The target is a bacterial methylated-DNA--[protein]-cysteine S-methyltransferase.

Target sequence: MTAFQKLCYDTLKHHVPAGSVTTYGNLAKLMKHPKAYRAVGTAMNKNPNAPEVPCHRVVKSNGELGDYAFGSNLKQKRLQEEGVQVVNNKIVNFKDICL

Starting nanobody, numbered sequentially rather than by an antibody scheme: EVQLVESGGGLVKPGGSLRLSCAASGFTFSAYIMAWFRQAPGKEREFVSAIFISGGTLYADSVKGRFTISRDNAKNSLYLQMNSLRAEDTAVYYCAAKPVFGYGAGDFYWGQGTLVTVSS

Predicted structure:
Amino acid sequence: MTAFQKLCYDTLKHHVPAGSVTTYGNLAKLMKHPKAYRAVGTAMNKNPNAPEVPCHRVVKSNGELGDYAFGSNLKQKRLQEEGVQVVNNKIVNFKDICL
Amino acid sequence: EVQLVESGGGLVKPGGSLRLSCAASGFTFSAYIMAWFRQAPGKEREFVSAIFISGGTLYADSVKGRFTISRDNAKNSLYLQMNSLRAEDTAVYYCAAKPVFGYGAGDFYWGQGTLVTVSS
């Protein structure tokens, strides 16, 4: 695990609680690496501990769920279990819950 | 060369149990996320369960409480204990392995599959 990946997972785990989401770009900004959104995407794909590190809470800037290694249906389901509404692959009230 | 060989599939009555195994070789087993997927006739391959390097697990809703994924890093083996089987669990079950190291996003490596048939 690289230092960047560790920072990414720690930042996500501590700053994006259940019921909220963030974007690849916003997470990069939270990490103080605002241009590194592609590297954030790679870190989400390589997440070694998805239950503890909540990579399912990282979505596209337009409110679409985006890819998930285990299928978009599971990503949607995990978000719904946390009280996030998803309709047609998009977060309902996205601006209200996006951090 | 990455090799994943599933076994333990077969015919079982509704309510029965099966244990699937996947023997892995050609990679550092403990450094991979391991998973089970399944594909029923005429349907797309779907996620069943995953076990992460940390030991954390994920399950599809359709199998939660009935299936248990486990791994034995010393034996390079992945397991799926399937209880309370139902007709809708009938599918070819695939072992899958995903690296968490290296540059760029990693894809799953796939086994050849083992058939599970749940029928009266």

Every structure and binding outcome described here is a computational prediction, not a measurement.

## Round 1: F108Y

Swapping in F108Y is predicted to leave the nanobody a weaker binder of the target. In the parent sequence, F108 of CDR3 rests against target A69 and F70. The tyrosine variant cannot be placed with confidence, so its contacts are unknown, but the added hydroxyl may be unwelcome against these nonpolar side chains. F108 stays.

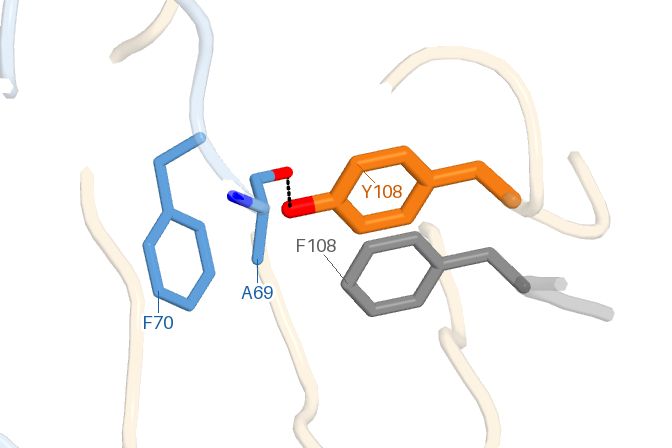
F108Y beside target A69 and F70, with the old side chain in gray, the new one in orange and the target's residues in blue. In every panel, a dashed line is a polar contact in that particular model; the description keeps to bonds found in a majority of the models.

## Round 2: I53P and S54N

Checked in silico, I53P with S54N looks like a large upgrade. These CDR2 positions start with two hydrogen bonds, one between the backbones of I53 and target P48, the other from S54 to target N49. Afterward, P53 only grazes P48 and N54 grazes P48 and N49, while V100 in CDR3 gains packing against P48.

The thinner local contacts do not explain so large a gain. Proline may hold the loop in a favorable shape, though this round cannot separate the two edits. Both enter the parent sequence.

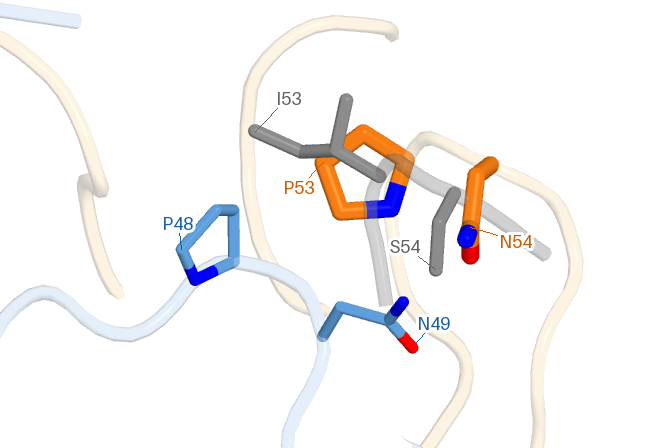
I53P and S54N with target P48 and N49.

## Round 3: F101Y

The F101Y variant comes out at about parity in predicted affinity. This CDR3 residue makes a backbone hydrogen bond to target K46 with either ring in place, so the hydroxyl seems to add little and cost little. The parent sequence keeps F101.

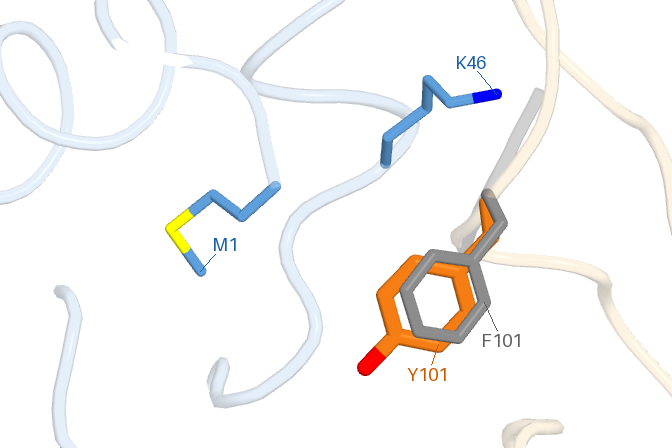
F101Y with target M1 and K46.

## Round 4: K98H

Relative to the parent sequence, K98H is predicted to be very detrimental to binding. K98 in CDR3 hydrogen-bonds to both the backbone and side chain of target N45, and lies against N45 and A69. No reliable pose emerges with histidine. Being shorter and mostly uncharged, it probably cannot reproduce the bonds made by lysine's long, flexible side chain. K98 stays.

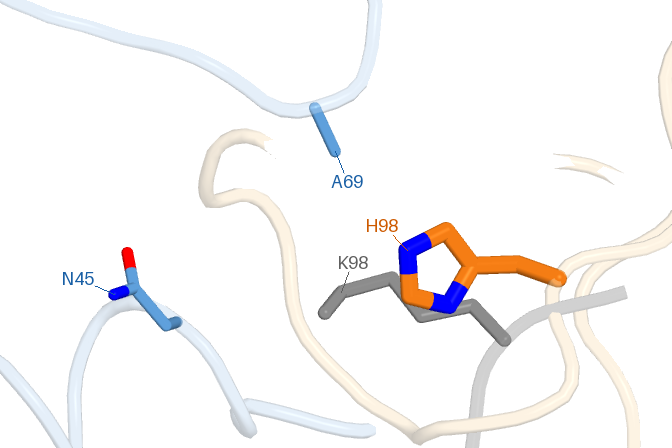
K98H with target N45 and A69.

## Round 5: P99D

For the P99D variant, the computed affinity improves greatly. Proline and aspartate alike only brush target K46, and the changes appear elsewhere in CDR3. F101 trades its backbone hydrogen bond to K46 for packing against target P48, A105 trades packing against target N45 for a backbone hydrogen bond to it, and K98 stops packing against target A69.

Removing proline may let the loop settle differently. A negative charge near K46 could also help, although no salt bridge is modelled. P99D is carried forward.

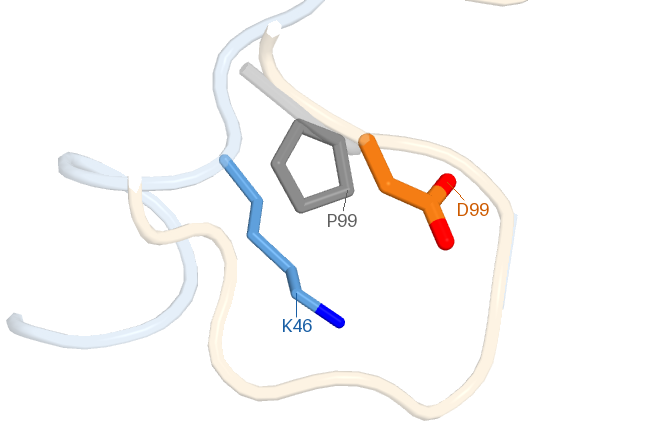
P99D with target K46.

## Round 6: N54S and V100Q

With N54S and V100Q together, the modelled interaction loses much of its strength. In the current parent sequence, N54 hydrogen-bonds to target N49, and V100 sits against target K46 and P48. The variant has no trustworthy pose. Glutamine may be too long and polar for valine's place, and serine may serve the proline-containing CDR2 less well, but either edit could be responsible. Neither is kept.

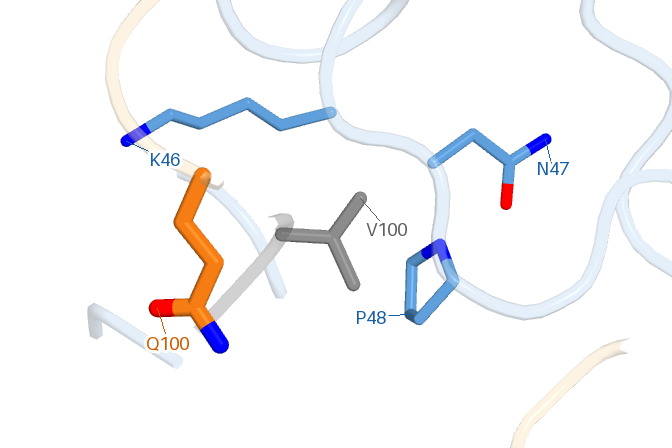
V100Q with target K46, N47 and P48, the variant laid onto the parent sequence's pose.

## Round 7: A105W

Swapping in A105W is expected to weaken binding. Alanine's backbone hydrogen bond to target N45 gives way to tryptophan packing against target T42 and N45. Elsewhere in CDR3, D99 and G106 gain backbone hydrogen bonds to target K46 and N45 respectively, while F101 comes off target P48. The bulky ring seems to make its contacts at the expense of a better loop arrangement. A105 stays.

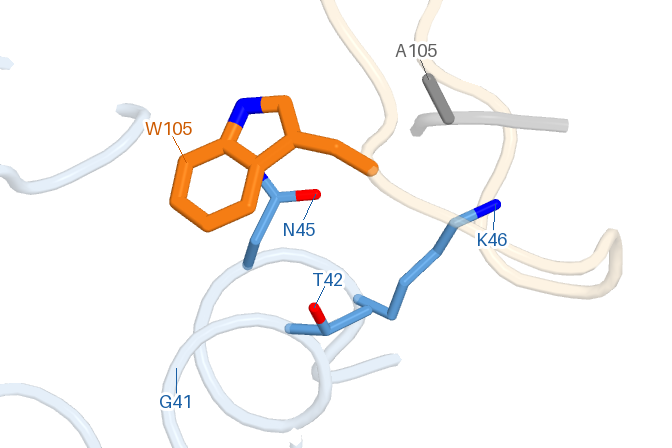
A105W with target G41, T42, N45 and K46.

## Round 8: Y103N

In silico, Y103N looks like an upgrade. Both residues make only glancing contact with target K46 and nothing else shifts, so the contacts do not explain the gain. Asparagine may simply suit this glycine-flanked stretch of CDR3 better than a large ring does. Y103N joins the parent sequence.

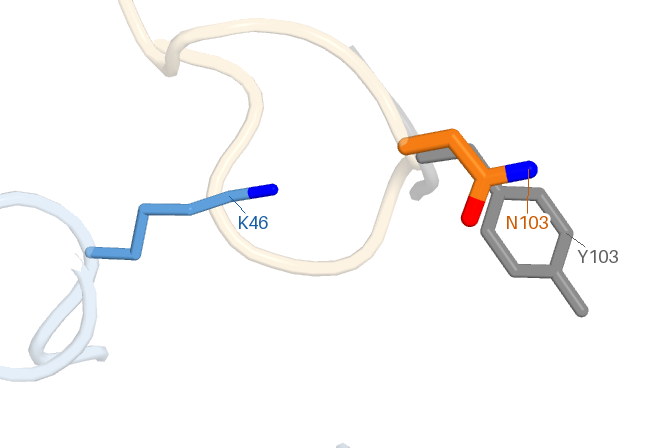
Y103N with target K46.

## Round 9: G106E

The G106E variant shows a large loss of predicted affinity. G106 lies lightly against target N45 and K46, whereas glutamate makes a backbone hydrogen bond to N45 and a salt bridge with K46. Binder K98 and A105 also gain packing against N45, and D99 gains a backbone hydrogen bond to K46.

In exchange, K98 loses its bond to the N45 backbone, A105 loses its backbone bond to N45, and F101 leaves target P48. That network appears to be worth more than the new charge pair. G106 stays.

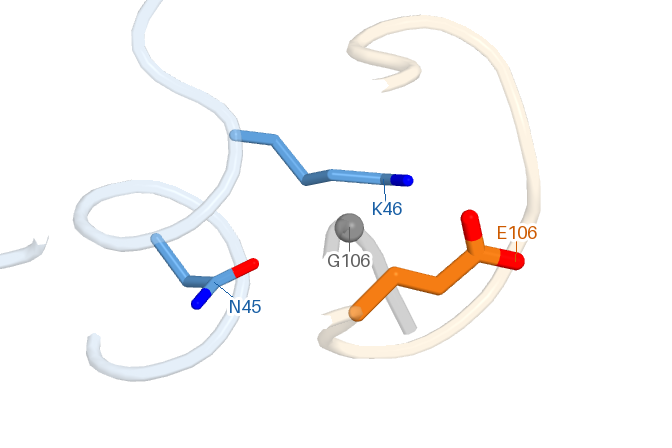
G106E with target N45 and K46.

## Round 10: L58V

L58V is predicted to be strongly detrimental to binding. L58 in CDR2 nestles against target P51, F70 and L74, a hydrophobic patch. The variant cannot be confidently positioned on the target. Valine is also nonpolar, but it is shorter and branches closer to the backbone, so it probably cannot span the patch. The edit is dropped.

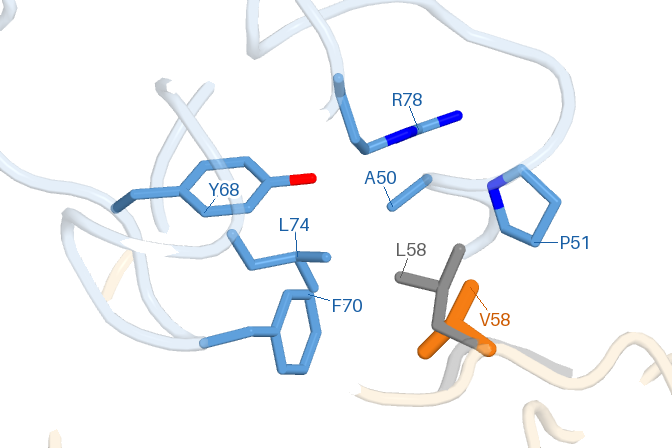
L58V laid onto the parent sequence's pose, with target residues including P51, F70 and L74.

## Round 11: P53N

For the P53N variant, the computed affinity declines sharply. Where proline only grazes target P48, asparagine packs against it and forms a backbone-to-backbone hydrogen bond. However, binder F52 and L58 both lose target P51, and N54 exchanges its hydrogen bond to target N49 for packing. New packing of L58 against target R78 and K98 against target N45 does not compensate.

Proline's value thus seems to lie in shaping CDR2 for its neighbors, which also fits the outcome when it replaces isoleucine in round 2. P53 stays.

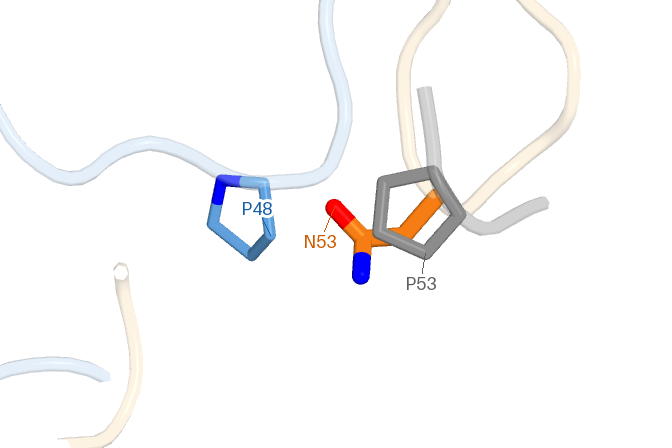
P53N with target P48.

## Round 12: F52M and L58V

With F52M and L58V, the modelled interaction is far weaker than that of the parent sequence. The F52 ring in CDR2 covers target P48, N49, A50, P51 and F70, of which methionine retains only P48 and F70. V58 reaches F70 but neither P51 nor L74. Binder I33 also loses target F70, and framework F47 loses target L74, while CDR3 picks up contacts with target M1, Q5 and N45.

The eroded hydrophobic packing is a plausible cause. Since L58V alone already does badly, the cost of F52M is unclear. Neither edit is kept.

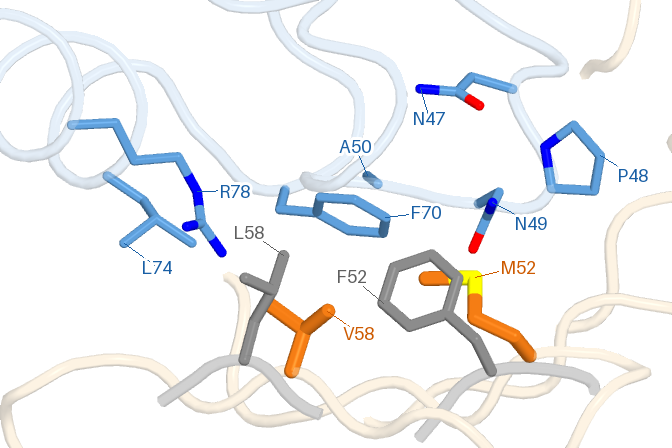
F52M and L58V with target residues including P48, N49, A50, F70 and L74.

## Round 13: G106Q

Swapping in G106Q is predicted to give a weaker binder. Glutamine replaces glycine's light touch with a backbone hydrogen bond to target N45, and CDR3 rearranges as it does with glutamate. Again K98 and A105 each give up a hydrogen bond to N45, and F101 leaves target P48. Seeing this with a neutral residue suggests that the loop needs glycine's small size or backbone freedom. G106 stays.

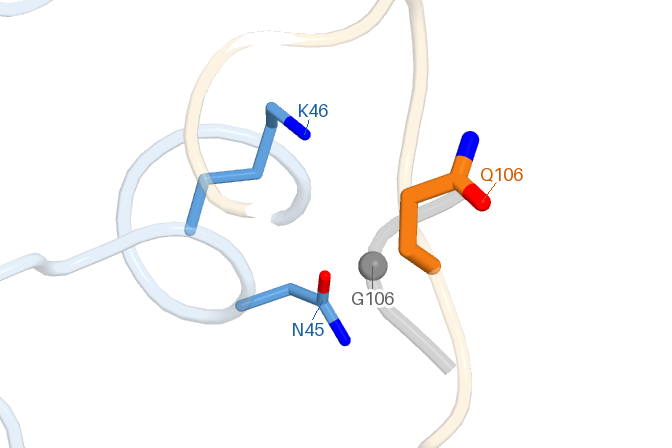
G106Q with target N45 and K46.

## Round 14: L58Q

Checked computationally, L58Q looks like a major downgrade. Leucine bridges target P51, F70 and L74, while the glutamine variant yields no dependable pose. Glutamine has the length that valine lacks, but its amide is a poor match for a hydrophobic surface. The position apparently needs both reach and nonpolar character, and L58 is retained.

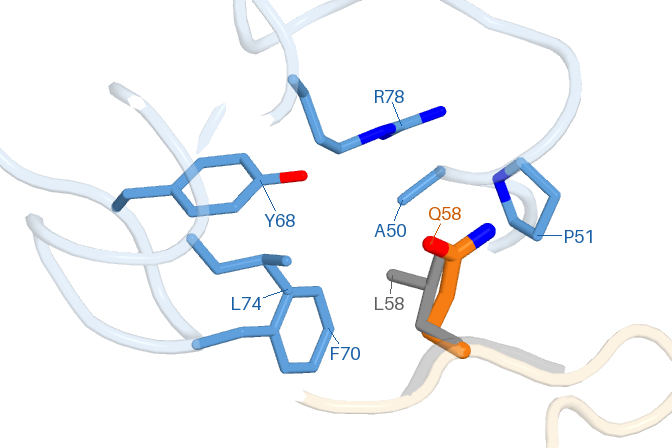
L58Q laid onto the parent sequence's pose, with target residues including P51, F70 and L74.

## Round 15: N103D and F108L

Combining N103D and F108L brings a large loss in predicted affinity. In the parent sequence, N103 only skims target K46, whereas F108 presses against target A69 and F70. The variant's placement is too uncertain to read contacts from. Loss of the aromatic ring is the more obvious suspect, but neither edit is tested alone. Both are dropped.

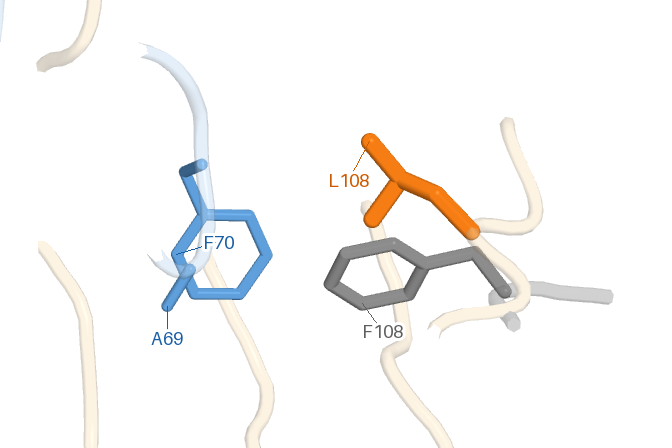
F108L with target A69 and F70.

## Round 16: K98R

Relative to the parent sequence, K98R is expected to harm binding severely. Lysine donates hydrogen bonds to the backbone and side chain of target N45, and with arginine no convincing complex is found. Positive charge alone is evidently not enough. Taken with histidine, this suggests that the site favors lysine's particular reach and compact tip. K98 stays.

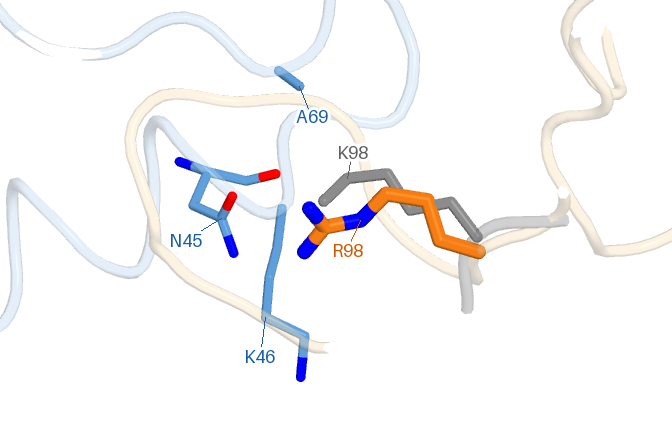
K98R laid onto the parent sequence's pose, with target N45, K46 and A69.

## Round 17: F108I

For the F108I variant, the computed affinity falls steeply. Phenylalanine lies against target A69 and F70, while isoleucine leaves the pose unresolved. A branched aliphatic side chain probably cannot replace the broad, flat ring. Together with the tyrosine result, this points to a need for an aromatic ring with no polar group. F108 stays.

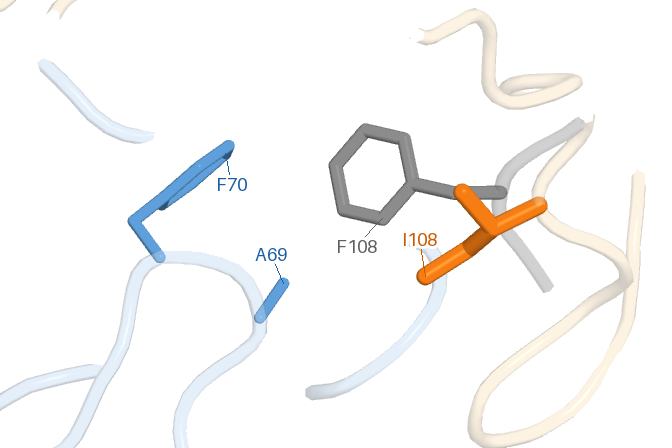
F108I laid onto the parent sequence's pose, with target A69 and F70.

## What this target wants from a binder

The best design carries I53P, S54N, P99D and Y103N. It is predicted to bind far better than the starting nanobody, and its interface is modelled with confidence.

Final sequence: EVQLVESGGGLVKPGGSLRLSCAASGFTFSAYIMAWFRQAPGKEREFVSAIFPNGGTLYADSVKGRFTISRDNAKNSLYLQMNSLRAEDTAVYYCAAKDVFGNGAGDFYWGQGTLVTVSS

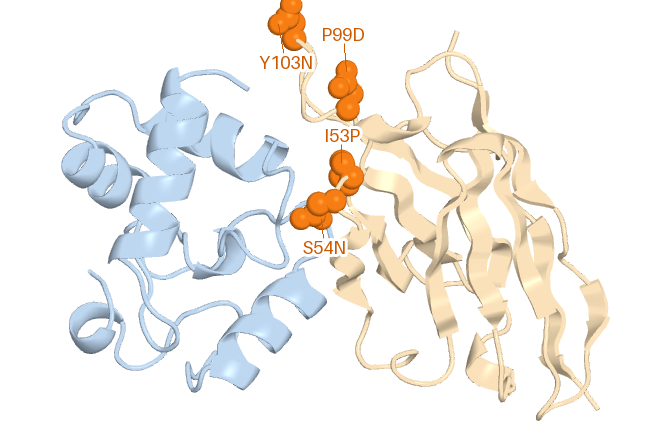
The whole final complex, with the target in pale blue, the binder in pale orange and the side chains that differ from the start as orange spheres.

The predictions favor a hydrophobic collar around target F70, built from binder I33, F47, A50, F52, L58 and F108. Leucine does best at 58, where it also reaches target P51 and L74, and phenylalanine does best at 108. The F52 ring links this collar to the target's P48 to P51 loop. Beside it, proline is favored at 53, probably for loop shape, and N54 hydrogen-bonds to target N49. Framework D61 forms a salt bridge with target K77, though no edit tests its value.

At target N45 and K46, the predictions favor lysine at binder position 98 and a CDR3 that can make backbone hydrogen bonds through G102, G104 and A105, with V100 and F101 resting on target P48. That loop does better with aspartate than proline at 99, with asparagine than tyrosine at 103, and with small residues at 105 and 106.

They argue against shortening L58 or making it polar, replacing P53, K98 or F108 even with a close relative, and adding bulk at 105 or 106. On this surface, an extra contact or salt bridge is not expected to pay when it comes at the cost of the interactions around it.